A tyrosine on an exposed strand, with acidic residues close by, is the most distinctive feature of the site considered here. The site belongs to regulation of enolase protein 1, a concanavalin A-like protein from the Terrabacteria group, and the binder is a nanobody, a single antibody domain that makes most of its contacts through three loops, CDR1 to CDR3. All the structures are modelled, and every verdict on binding is a computed estimate that may be mistaken. Residues are numbered sequentially along each chain as shown, not by an antibody scheme.

Target sequence: MTPQAPPPPAIAGLPPLAWQHTPVAADHHAGRQALSLTAGAGTDWFVDPVGEYRTHNAPALLFDCPDGEFALSARVTVDFAAAFDAGVLCLRIDEEHWAKLCFEYSPQRRPMVVTVVTNGTSDDANAVTVEASSVHLRVLRKGSAYAFHYSLDGSTWQFARLFRLTGAADAPTRVGFLAQSPTGGRCTATFEQISLVDVVPDDLRGGR

Starting nanobody: EVQLVESGGGLVQAGGSLRLSCVASGIDARLNPAAWYRQPPGNERDWVATILRSIISAADSVKGRFTVSRDNAKNTLYLQMNSLEPEDTATYYCWDMNTEIWGQGTLVTVSS

In silico complex, binder last:
Amino acid sequence: MTPQAPPPPAIAGLPPLAWQHTPVAADHHAGRQALSLTAGAGTDWFVDPVGEYRTHNAPALLFDCPDGEFALSARVTVDFAAAFDAGVLCLRIDEEHWAKLCFEYSPQRRPMVVTVVTNGTSDDANAVTVEASSVHLRVLRKGSAYAFHYSLDGSTWQFARLFRLTGAADAPTRVGFLAQSPTGGRCTATFEQISLVDVVPDDLRGGR
Amino acid sequence: EVQLVESGGGLVQAGGSLRLSCVASGIDARLNPAAWYRQPPGNERDWVATILRSIISAADSVKGRFTVSRDNAKNTLYLQMNSLEPEDTATYYCWDMNTEIWGQGTLVTVSS
């Protein structure tokens, strides 16, 4: 039997949050707009393109996407110990239609921004190595498209990915926070400076 | 239906070695990724080691002493335990990440 997760926190400026798979631990730091999620061992979302495995058990704290345009951003810090440990901003429709914007530890022990888009099977790509202890991540929607951005300084945004999710048109899409430790024992991700706004750049590929 | 069956536990002297096996049956049990956990008497279940393809991670308490491997032909996961210490006494569990199924465990007792 797994321990009961705490109730999902209320975070100012966000719609009601719900767990998608429960974490080992979660903390919300009142007044700081900060959230910590701790993932247990063997936790991930991935549908292997080689066909060897699939998994969907990583804990996530999600809310229904607002109507129209939005941008969700946070500064992400991860206590990296093992390959693929990550703190993530994510989108989810179901087990086969989701996307992750990760601050992730590579097999070569390098912190990186990594993106994964899953429309049936997972399609992942590295964006950049991060030399700092944290990185700013942003998930945006405009029309039928989503974009992933990252920022190394919190003010200058770089484009990483533009995509759509091909899940059922009437299925709700959720967005939020995830932690994972696919090959390690545990991983804590901390999300600070959480912001949800309804204004996005005119050109998602341009950053800003 | 997926089942995982661990074997190879027993009584061993400190400094000794054991090899545990976990045999998976069922359509979706691939034991890749998979993990070993252990539950010492009176304690919570602790992560021991994980394998994902060629990538192996192990808890600090067992690094250098325990090794995970797979035999694809037999659909079997192994835990090679060397230089055993009394603190390694526990029931050892196999876990298949794809199906999230646990085995029933095999007891390892390390005597001083």
């Amino acid at each position: 039997m797994t321990p009961q997760a705490p109730p999902p926190p209320a975070i100012a400026g966000l719609p009601p949050l719900a767990w998608q798979h429960t974490p080992v631990a979660a903390d919300h730091h009142a007044g700081r707009q900060a959230l910590s999620l701790t993932a247990g061992a063997g936790t991930d979302w991935f549908v292997d393109p080689v066909g060897e495995y699939r998994t969907h058990n990583a804990p996530a704290l999600l809310f229904d996407c607002p109507d129209g345009e939005f941008a969700l951003s946070a500064r992400v810090t991860v206590d990296f110990a093992a390959a693929f440990d990550a703190g993530v901003l994510c989108l989810r429709i179901d087990e086969e239609h989701w996307a992750k914007l990760c601050f992730e530890y590579s097999p070569q022990r390098r912190p990186m921004v990594v993106t994964v888009v899953t429309n049936g099977t997972s399609d992942d790509a590295n964006a950049v190595t991060v030399e700092a202890s944290s990185v700013h991540l942003r998930v945006l929607r405009k029309g039928s498209a989503y974009a992933f951005h990252y920022s190394l300084d919190g003010s200058t945004w770089q484009f990483a990915r533009l995509f759509r999710l091909t899940g059922a048109a009437d299925a709700p899409t959720r967005v939020g926070f995830l932690a994972q430790s696919p090959t390690g024992g545990r991983c804590t991700a901390t999300f600070e400076q959480i912001s949800l706004v309804d204004v996005v750049p005119d050109d998602l590929r341009g950053g800003r | 239906e997926v089942q995982l069956v661990e074997s190879g536990g027993g009584l061993v002297q400190a400094g000794g070695s054991l090899r545990l096996s976990c045999v998976a049956s069922g359509i979706d049990a691939r034991l890749n990724p998979a993990a070993w956990y252990r539950q010492p008497p009176g304690n919570e279940r602790d992560w021991v080691a994980t394998i994902l393809r060629s990538i192996i991670s192990a808890a600090d308490s067992v690094k250098g002493r325990f090794t995970v491997s797979r035999d694809n032909a037999k659909n079997t996961l192994y835990l090679q335990m060397n230089s055993l210490e009394p603190e390694d006494t526990a029931t050892y569990y196999c876990w298949d990440m794809n199906t999230e199924i646990w085995g029933q465990g095999t007891l390892v007792t390390v005597s001083s």

The tyrosine is the target's Tyr53. On one side of it lie Asp48 and Glu52, which carry negative charge. On the other lie two loops, Ala41 to Asp44 and Pro182 to Gly185, which offer little side chain and a good deal of exposed backbone. Further off, Phe84 and Pro107 form a greasy patch, with Ala82, Ala83 and the positively charged Arg109 nearby. In the starting model, the binder's Pro33, Leu52 and Asn98 lie against the target's Tyr53, its Arg53 pairs with Asp48 and Glu52, and its Ile55 covers Phe84 and Pro107. Trp47 and Thr50 meet the glycine-rich loops, as do Ser57, Trp95 and Met97. This design is the first baseline, and each variant below is compared with the best design so far.

The first variant carries two edits, glutamine in place of Ser57 in CDR2 and asparagine in place of Trp95 in CDR3. Together they are predicted to be deleterious, and the baseline stands. Ser57 had been hydrogen-bonded to the target's Thr183, and Trp95 had rested on Gly42. The model finds no reliable placement for the variant, so its new contacts cannot be read. Asparagine lacks the broad aromatic face of tryptophan, which may contribute, but the two edits are not separated.

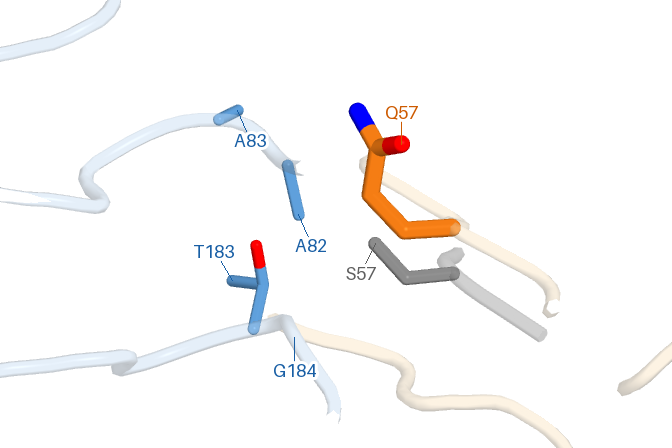
Glutamine in place of the binder's Ser57, near target residues Ala82, Ala83, Thr183 and Gly184, with the old side chain in gray, the new one in orange and the target in blue. Here and below, any dashes link polar atoms that lie close in one sampled model; the discussion ignores those that don't recur across predictions.

Three edits come next: serine in place of Arg30, arginine in place of Thr50 and glycine in place of Arg53. The outcome is neutral by the model, and the baseline is kept. The salt bridges from Arg53 to Asp48 and Glu52 disappear, and Gly53 makes only marginal contact. Arg50 still lies against Thr183 and now also reaches Gly42 and the backbone of Thr183. The binder shifts as a whole: Leu31 gains contact with Glu52 and the target's Tyr53, while Pro33 and Tyr37 lose theirs. Gains and losses plausibly offset each other, though no single edit can be judged.

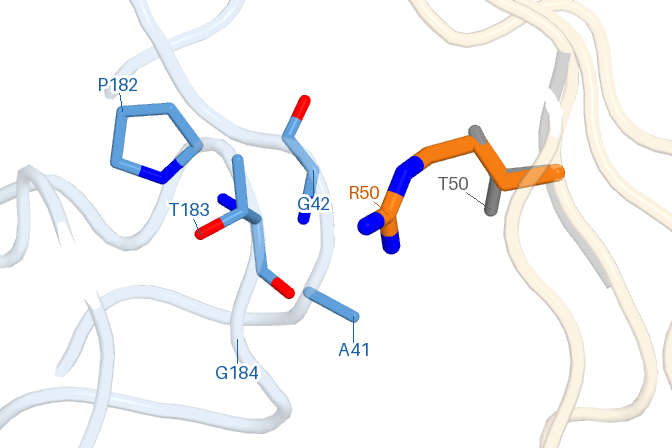
Arginine in place of the binder's Thr50, with target residues Ala41, Gly42, Pro182, Thr183 and Gly184.

In the following variant, asparagine in place of Met97 is the only edit, and it is expected to hurt. The baseline does not change. Met97, in CDR3, had lain against Gly42, Thr43 and Thr55 of the target. No dependable pose emerges for the asparagine version, so what replaces those contacts is unknown. A likely reason is that asparagine, shorter and polar, cannot by itself make up for the methionine's greasy packing.

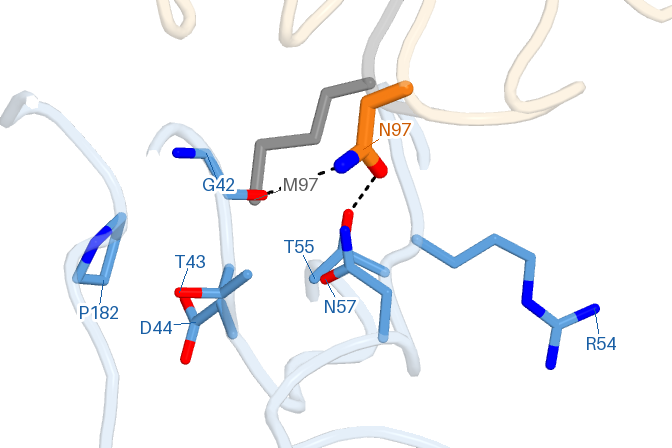
Asparagine in place of the binder's Met97, tried alone, near target residues Gly42, Thr43, Asp44, Arg54, Thr55, Asn57 and Pro182.

Tyrosine in place of Trp95 tests a milder change at the position that earlier became asparagine. This variant is less likely to bind, by the model, and is set aside. Trp95 had covered Gly42, and the tyrosine version has no trustworthy pose to compare with it. Tyrosine is also aromatic but smaller, so the size of the tryptophan may matter here, beyond its aromatic character.

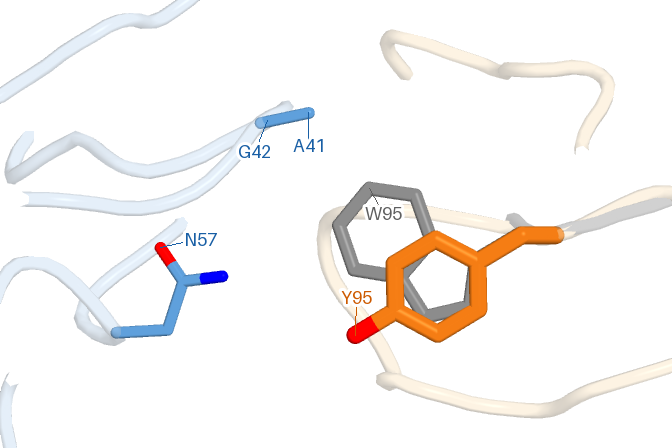
Tyrosine in place of the binder's Trp95, with target residues Ala41, Gly42 and Asn57.

Another variant combines tyrosine in place of Arg53, glutamate in place of Ser57 and asparagine in place of Met97. The combination is predicted to be beneficial, and it becomes the new baseline. Glu57 forms a salt bridge with the target's Arg109, hydrogen-bonds to the backbone of Ala83 and still lies against Thr183. Asn97 hydrogen-bonds to the target's Tyr53 and to the backbone of Gly42. Against this, Tyr53 of the binder gives up the salt bridges of Arg53 for a faint contact with Asp48, and Trp95 no longer touches Gly42. The opposite charges of Glu57 and Arg109 offer a plausible reason for the gain. Asn97, expected to hurt when tried alone, is evidently tolerated in this company, but the share of each edit remains open.

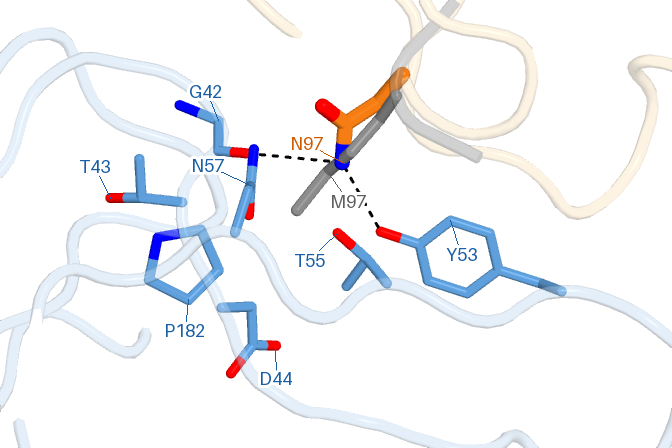
Asparagine in place of the binder's Met97, here alongside two other edits, with target residues Gly42, Thr43, Asp44, Tyr53, Thr55, Asn57 and Pro182.

Serine in place of Ile55 alters the CDR2 residue that faces the target's greasy patch. The model expects it to hurt badly, and the baseline stays. Ile55 had sat against Phe84 and Pro107; with serine, no pose is reliable. As the only edit, it can be held responsible, and the inference is simple: a small polar side chain is a poor substitute for a greasy one beside phenylalanine and proline.

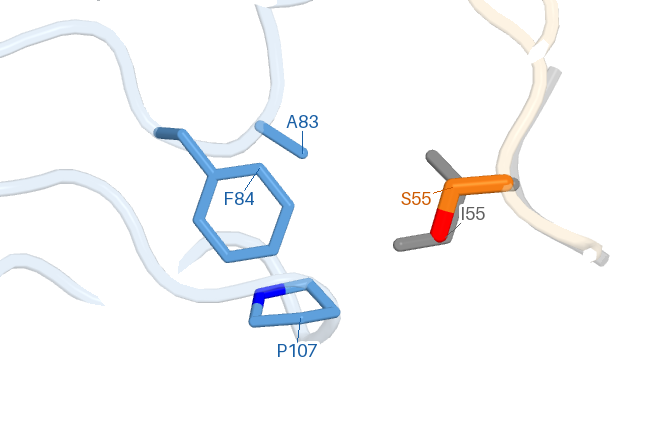
Serine in place of the binder's Ile55, near target residues Ala83, Phe84 and Pro107.

Two neighbours in CDR3 change together in the next variant, with isoleucine in place of Asn97 and glycine in place of Asn98. The pair is predicted to be neutral, so the baseline is retained. Asn97 loses its hydrogen bonds to the target's Tyr53 and the backbone of Gly42, and Ile97 rests on Gly42 instead. Gly98 keeps only a trace of the contact that Asn98 had made with Tyr53 and the backbone of Arg54. Trp95 regains its place on Gly42, and this, with the packing of Ile97, may balance the lost hydrogen bonds.

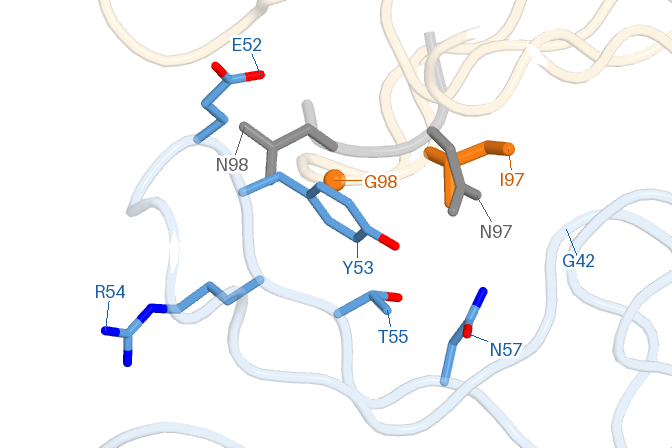
Isoleucine in place of the binder's Asn97 and glycine in place of Asn98, with target residues Gly42, Glu52, Tyr53, Arg54, Thr55 and Asn57.

Valine in place of Asn32 in CDR1 is then paired with tyrosine in place of Ala58 in CDR2. This variant is more likely to bind, by the model, and becomes the baseline. Val32 lies against the target's Tyr53, as Asn32 did, while residue 58 makes no steady contact before or after. Around them, Arg30 now pairs with Glu52, Leu52 touches the target's Tyr53 and the binder's Tyr53 touches Glu52, although Asn97 loses its hydrogen bond to the target's Tyr53. Valine may suit an aromatic neighbour better than polar asparagine does, but the contacts do not settle which edit matters.

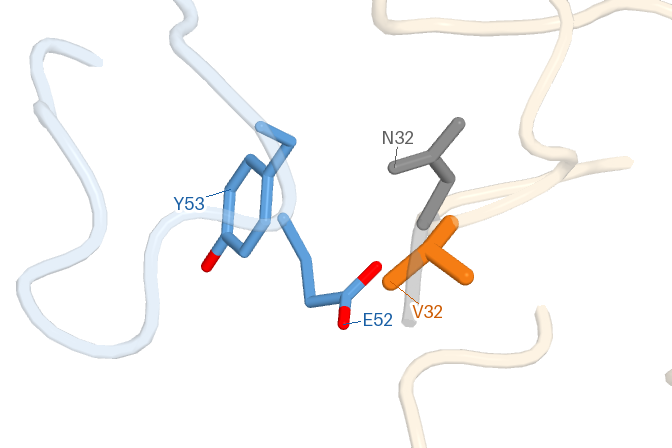
Valine in place of the binder's Asn32, near target residues Glu52 and Tyr53.

Histidine in place of the binder's Tyr53 is a single edit beside the acidic residues. It is predicted to be strongly deleterious, and the baseline holds. The tyrosine had hydrogen-bonded to Asp48 and lain against Glu52, whereas the histidine version has no dependable pose. Histidine is the smaller ring and may cover less of this surface, but the contacts do not explain so large a loss.

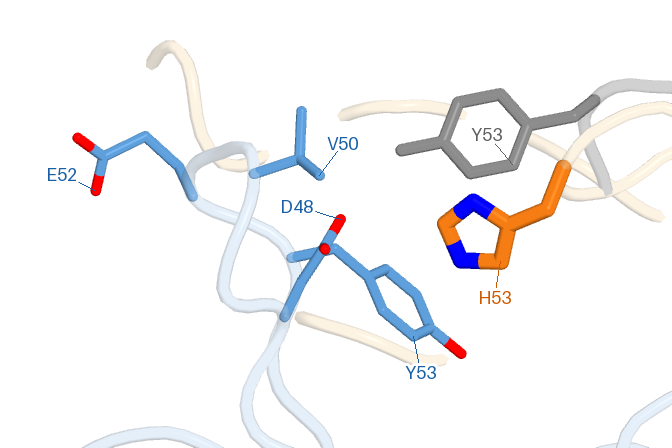
Histidine in place of the binder's Tyr53, with target residues Asp48, Val50, Glu52 and Tyr53.

Tyrosine in place of Pro33 puts an aromatic side chain in CDR1. By the model this variant is far more likely to bind, and it replaces the baseline. Pro33 had touched only the target's Tyr53. Tyr33 keeps that contact, adds Pro182 and hydrogen-bonds to the backbone of Pro182. The effect belongs to this edit alone, and the probable reason is that tyrosine joins a large aromatic surface to a polar group that can reach the loop's backbone.

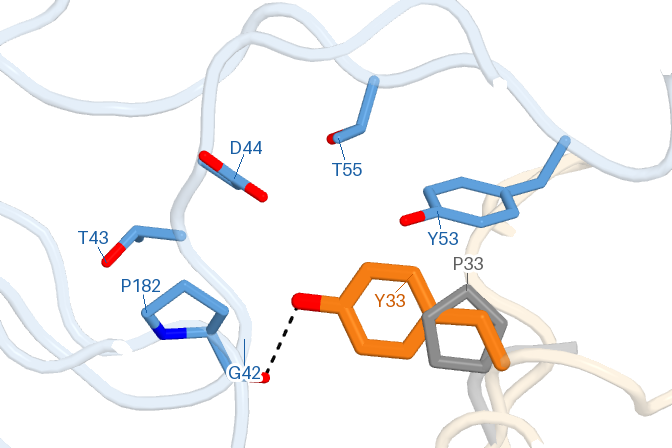
Tyrosine in place of the binder's Pro33, with target residues Gly42, Thr43, Asp44, Tyr53, Thr55 and Pro182.

Positive charge is added at two places by arginine in place of the binder's Tyr53 and lysine in place of Glu100. The model calls the result neutral, and the baseline is unchanged. Arg53 forms salt bridges with Asp48 and Glu52 where tyrosine had packed and hydrogen-bonded. Lys100 hydrogen-bonds to Thr55 and lies against Asn57, which Glu100 had scarcely met. The new charge pairs perhaps do no more than replace what the tyrosine already supplied.

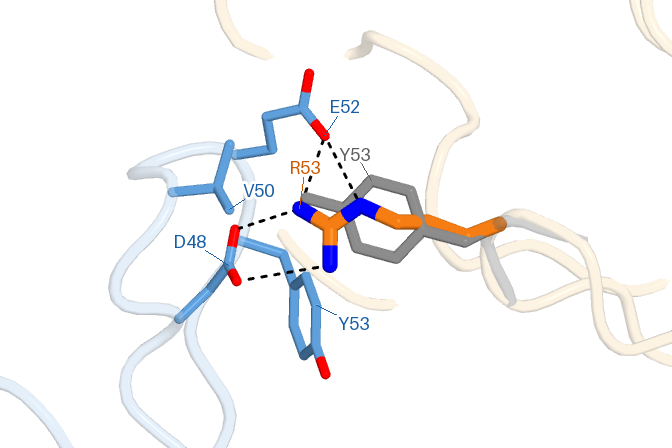
Arginine in place of the binder's Tyr53, near target residues Asp48, Val50, Glu52 and Tyr53.

The next variant has three edits: glycine in place of Arg30, valine in place of Ile55 and isoleucine in place of Asn97. It is far less likely to bind, by the model, and is not carried forward. Gly30 loses the salt bridge to Glu52, Val55 touches Phe84 rather than Pro107, and Ile97 trades a hydrogen bond with Thr55 for packing on Gly42. Valine is smaller than isoleucine and may fill the greasy patch less well, but the blame cannot be assigned to any one edit.

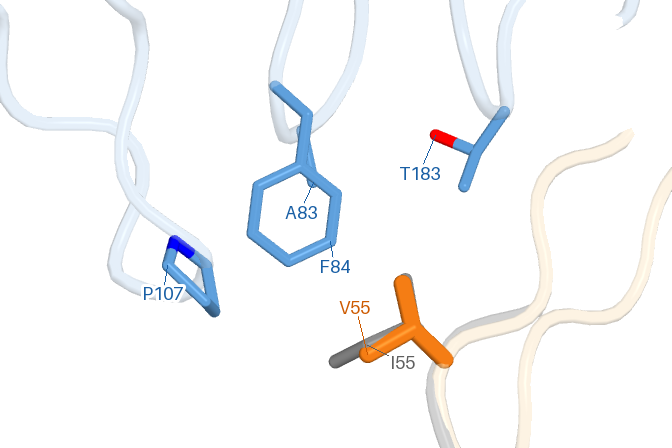
Valine in place of the binder's Ile55, with target residues Ala83, Phe84, Pro107 and Thr183.

Glutamine in place of Arg30 and lysine in place of Glu57 are tried together, and the pair is expected to hurt severely. The baseline remains. Arg30 had paired with Glu52, and Glu57 with Arg109; neither replacement has a reliable pose. Lysine at 57 would bring positive charge towards the positive Arg109, a likely source of trouble, although the loss of Arg30 is not ruled out here.

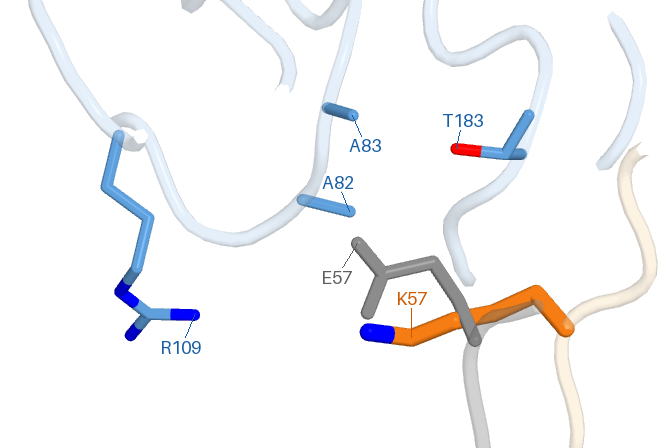
Lysine in place of the binder's Glu57, near target residues Ala82, Ala83, Arg109 and Thr183.

Isoleucine in place of Asn97 returns, this time with aspartate in place of Asn98. The model predicts a strongly deleterious effect, and the baseline stays. Asn97 had hydrogen-bonded to Thr55, and Asn98 had lain against the target's Tyr53 while hydrogen-bonding to the backbone of Arg54. The variant's own pose is unreliable. The earlier pairing of Ile97 with Gly98 was neutral, which casts some suspicion on the aspartate, but that test was made on a different baseline and the contacts give no clear reason.

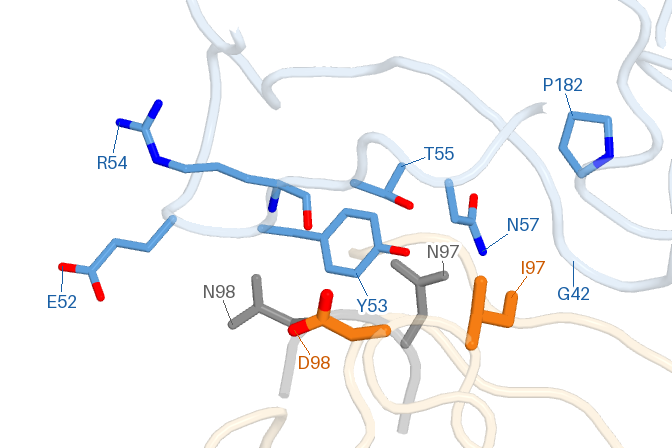
Isoleucine in place of the binder's Asn97 and aspartate in place of Asn98, with target residues Gly42, Glu52, Tyr53, Arg54, Thr55, Asn57 and Pro182.

Serine in place of Arg30 isolates a position so far changed only in company. It is predicted to be neutral, and the baseline is kept. The salt bridge to Glu52 gives way to slight contact from Ser30. This charge pair therefore seems to add little, perhaps because the binder's Tyr53 also meets Glu52.

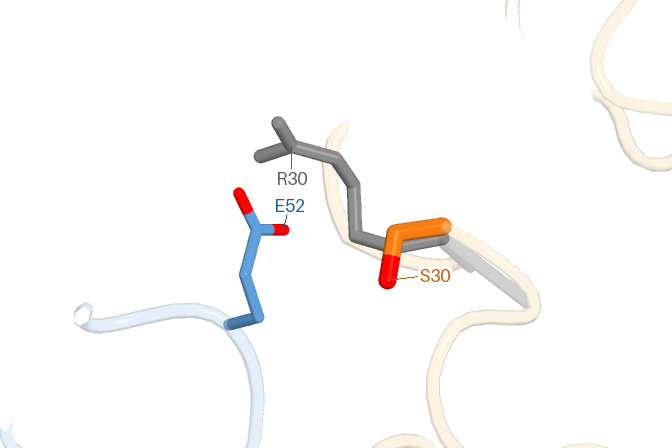
Serine in place of the binder's Arg30, beside the target's Glu52.

Three greasy replacements follow, with valine in place of Tyr33, isoleucine in place of Thr50 and phenylalanine in place of Ile55. Together they make binding far less likely, by the model, and the baseline does not move. Tyr33 had held the target's Tyr53 and Pro182, Thr50 had rested on Thr183, and Ile55 on Pro107. No pose is dependable for the variant. Valine has neither the ring nor the hydroxyl of Tyr33, a plausible part of the loss, but the three edits cannot be told apart.

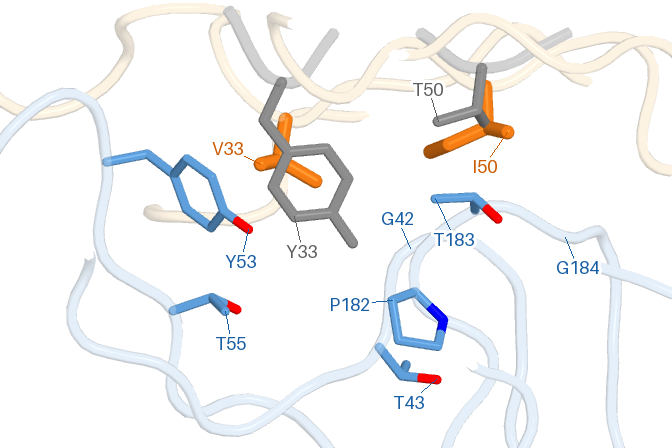
Valine in place of the binder's Tyr33 and isoleucine in place of Thr50, with target residues Gly42, Thr43, Tyr53, Thr55, Pro182, Thr183 and Gly184.

Tryptophan in place of Tyr33 keeps an aromatic side chain at that CDR1 position. The prediction is neutral, and the baseline is retained. Trp33 preserves the contacts with the target's Tyr53 and Pro182, including the hydrogen bond to the backbone of Pro182, and spreads onto Gly42 and Thr55. Asn97 meanwhile exchanges its hydrogen bond with Thr55 for one to the backbone of Gly42. Since tryptophan offers the same kind of contact as tyrosine, a similar result is unsurprising.

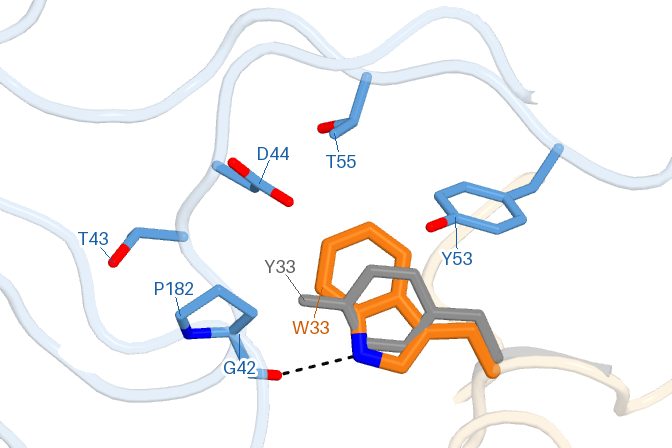
Tryptophan in place of the binder's Tyr33, near target residues Gly42, Thr43, Asp44, Tyr53, Thr55 and Pro182.

The best design is therefore the baseline that gained Tyr33. It differs from the start by Val32, Tyr33, Tyr53, Glu57, Tyr58 and Asn97, and is far more likely to bind than the starting nanobody, by the model.

Best design: EVQLVESGGGLVQAGGSLRLSCVASGIDARLVYAAWYRQPPGNERDWVATILYSIIEYADSVKGRFTVSRDNAKNTLYLQMNSLEPEDTATYYCWDNNTEIWGQGTLVTVSS

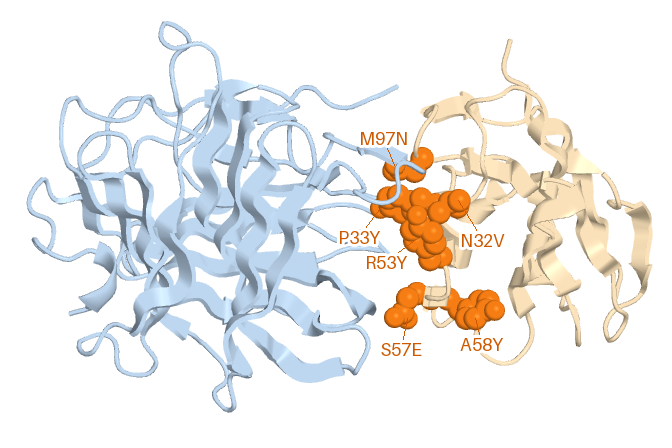
The whole modelled complex, with the target in pale blue, the binder in pale orange and the side chains that differ from the start shown as orange spheres.

Taken together, the predictions favor a binder that sets an aromatic side chain at position 33 against the target's Tyr53 and Pro182. Tyrosine brings the largest gain there and tryptophan matches it, while valine appears only in a failing combination. Position 55 needs a greasy side chain for Phe84 and Pro107. Isoleucine is the best supported choice: serine alone is strongly disfavored, and valine and phenylalanine fare badly only in mixed variants, so their own effects are uncertain.

Near Asp48 and Glu52, position 53 accepts tyrosine, and arginine also appears tolerated, though it was tested beside another edit; histidine is best avoided. Position 57 suits glutamate, which can pair with Arg109, and lysine there is a doubtful choice on grounds of charge. At position 95 the predictions favor keeping tryptophan, since even tyrosine is expected to hurt.

Other positions call for more caution. Asparagine at 97 depends on its surroundings, being unfavorable alone in the starting design yet part of a later improvement. Aspartate at 98 is suspect but unproven. Valine at 32 belongs to a favorable pair whose credit is undivided, and Arg30 can become serine at little predicted cost. Broadly, this target wants aromatic cover over its tyrosine and proline, a greasy residue over Phe84 and Pro107, and negative charge facing Arg109. What it seems least to forgive is polarity in the greasy patch.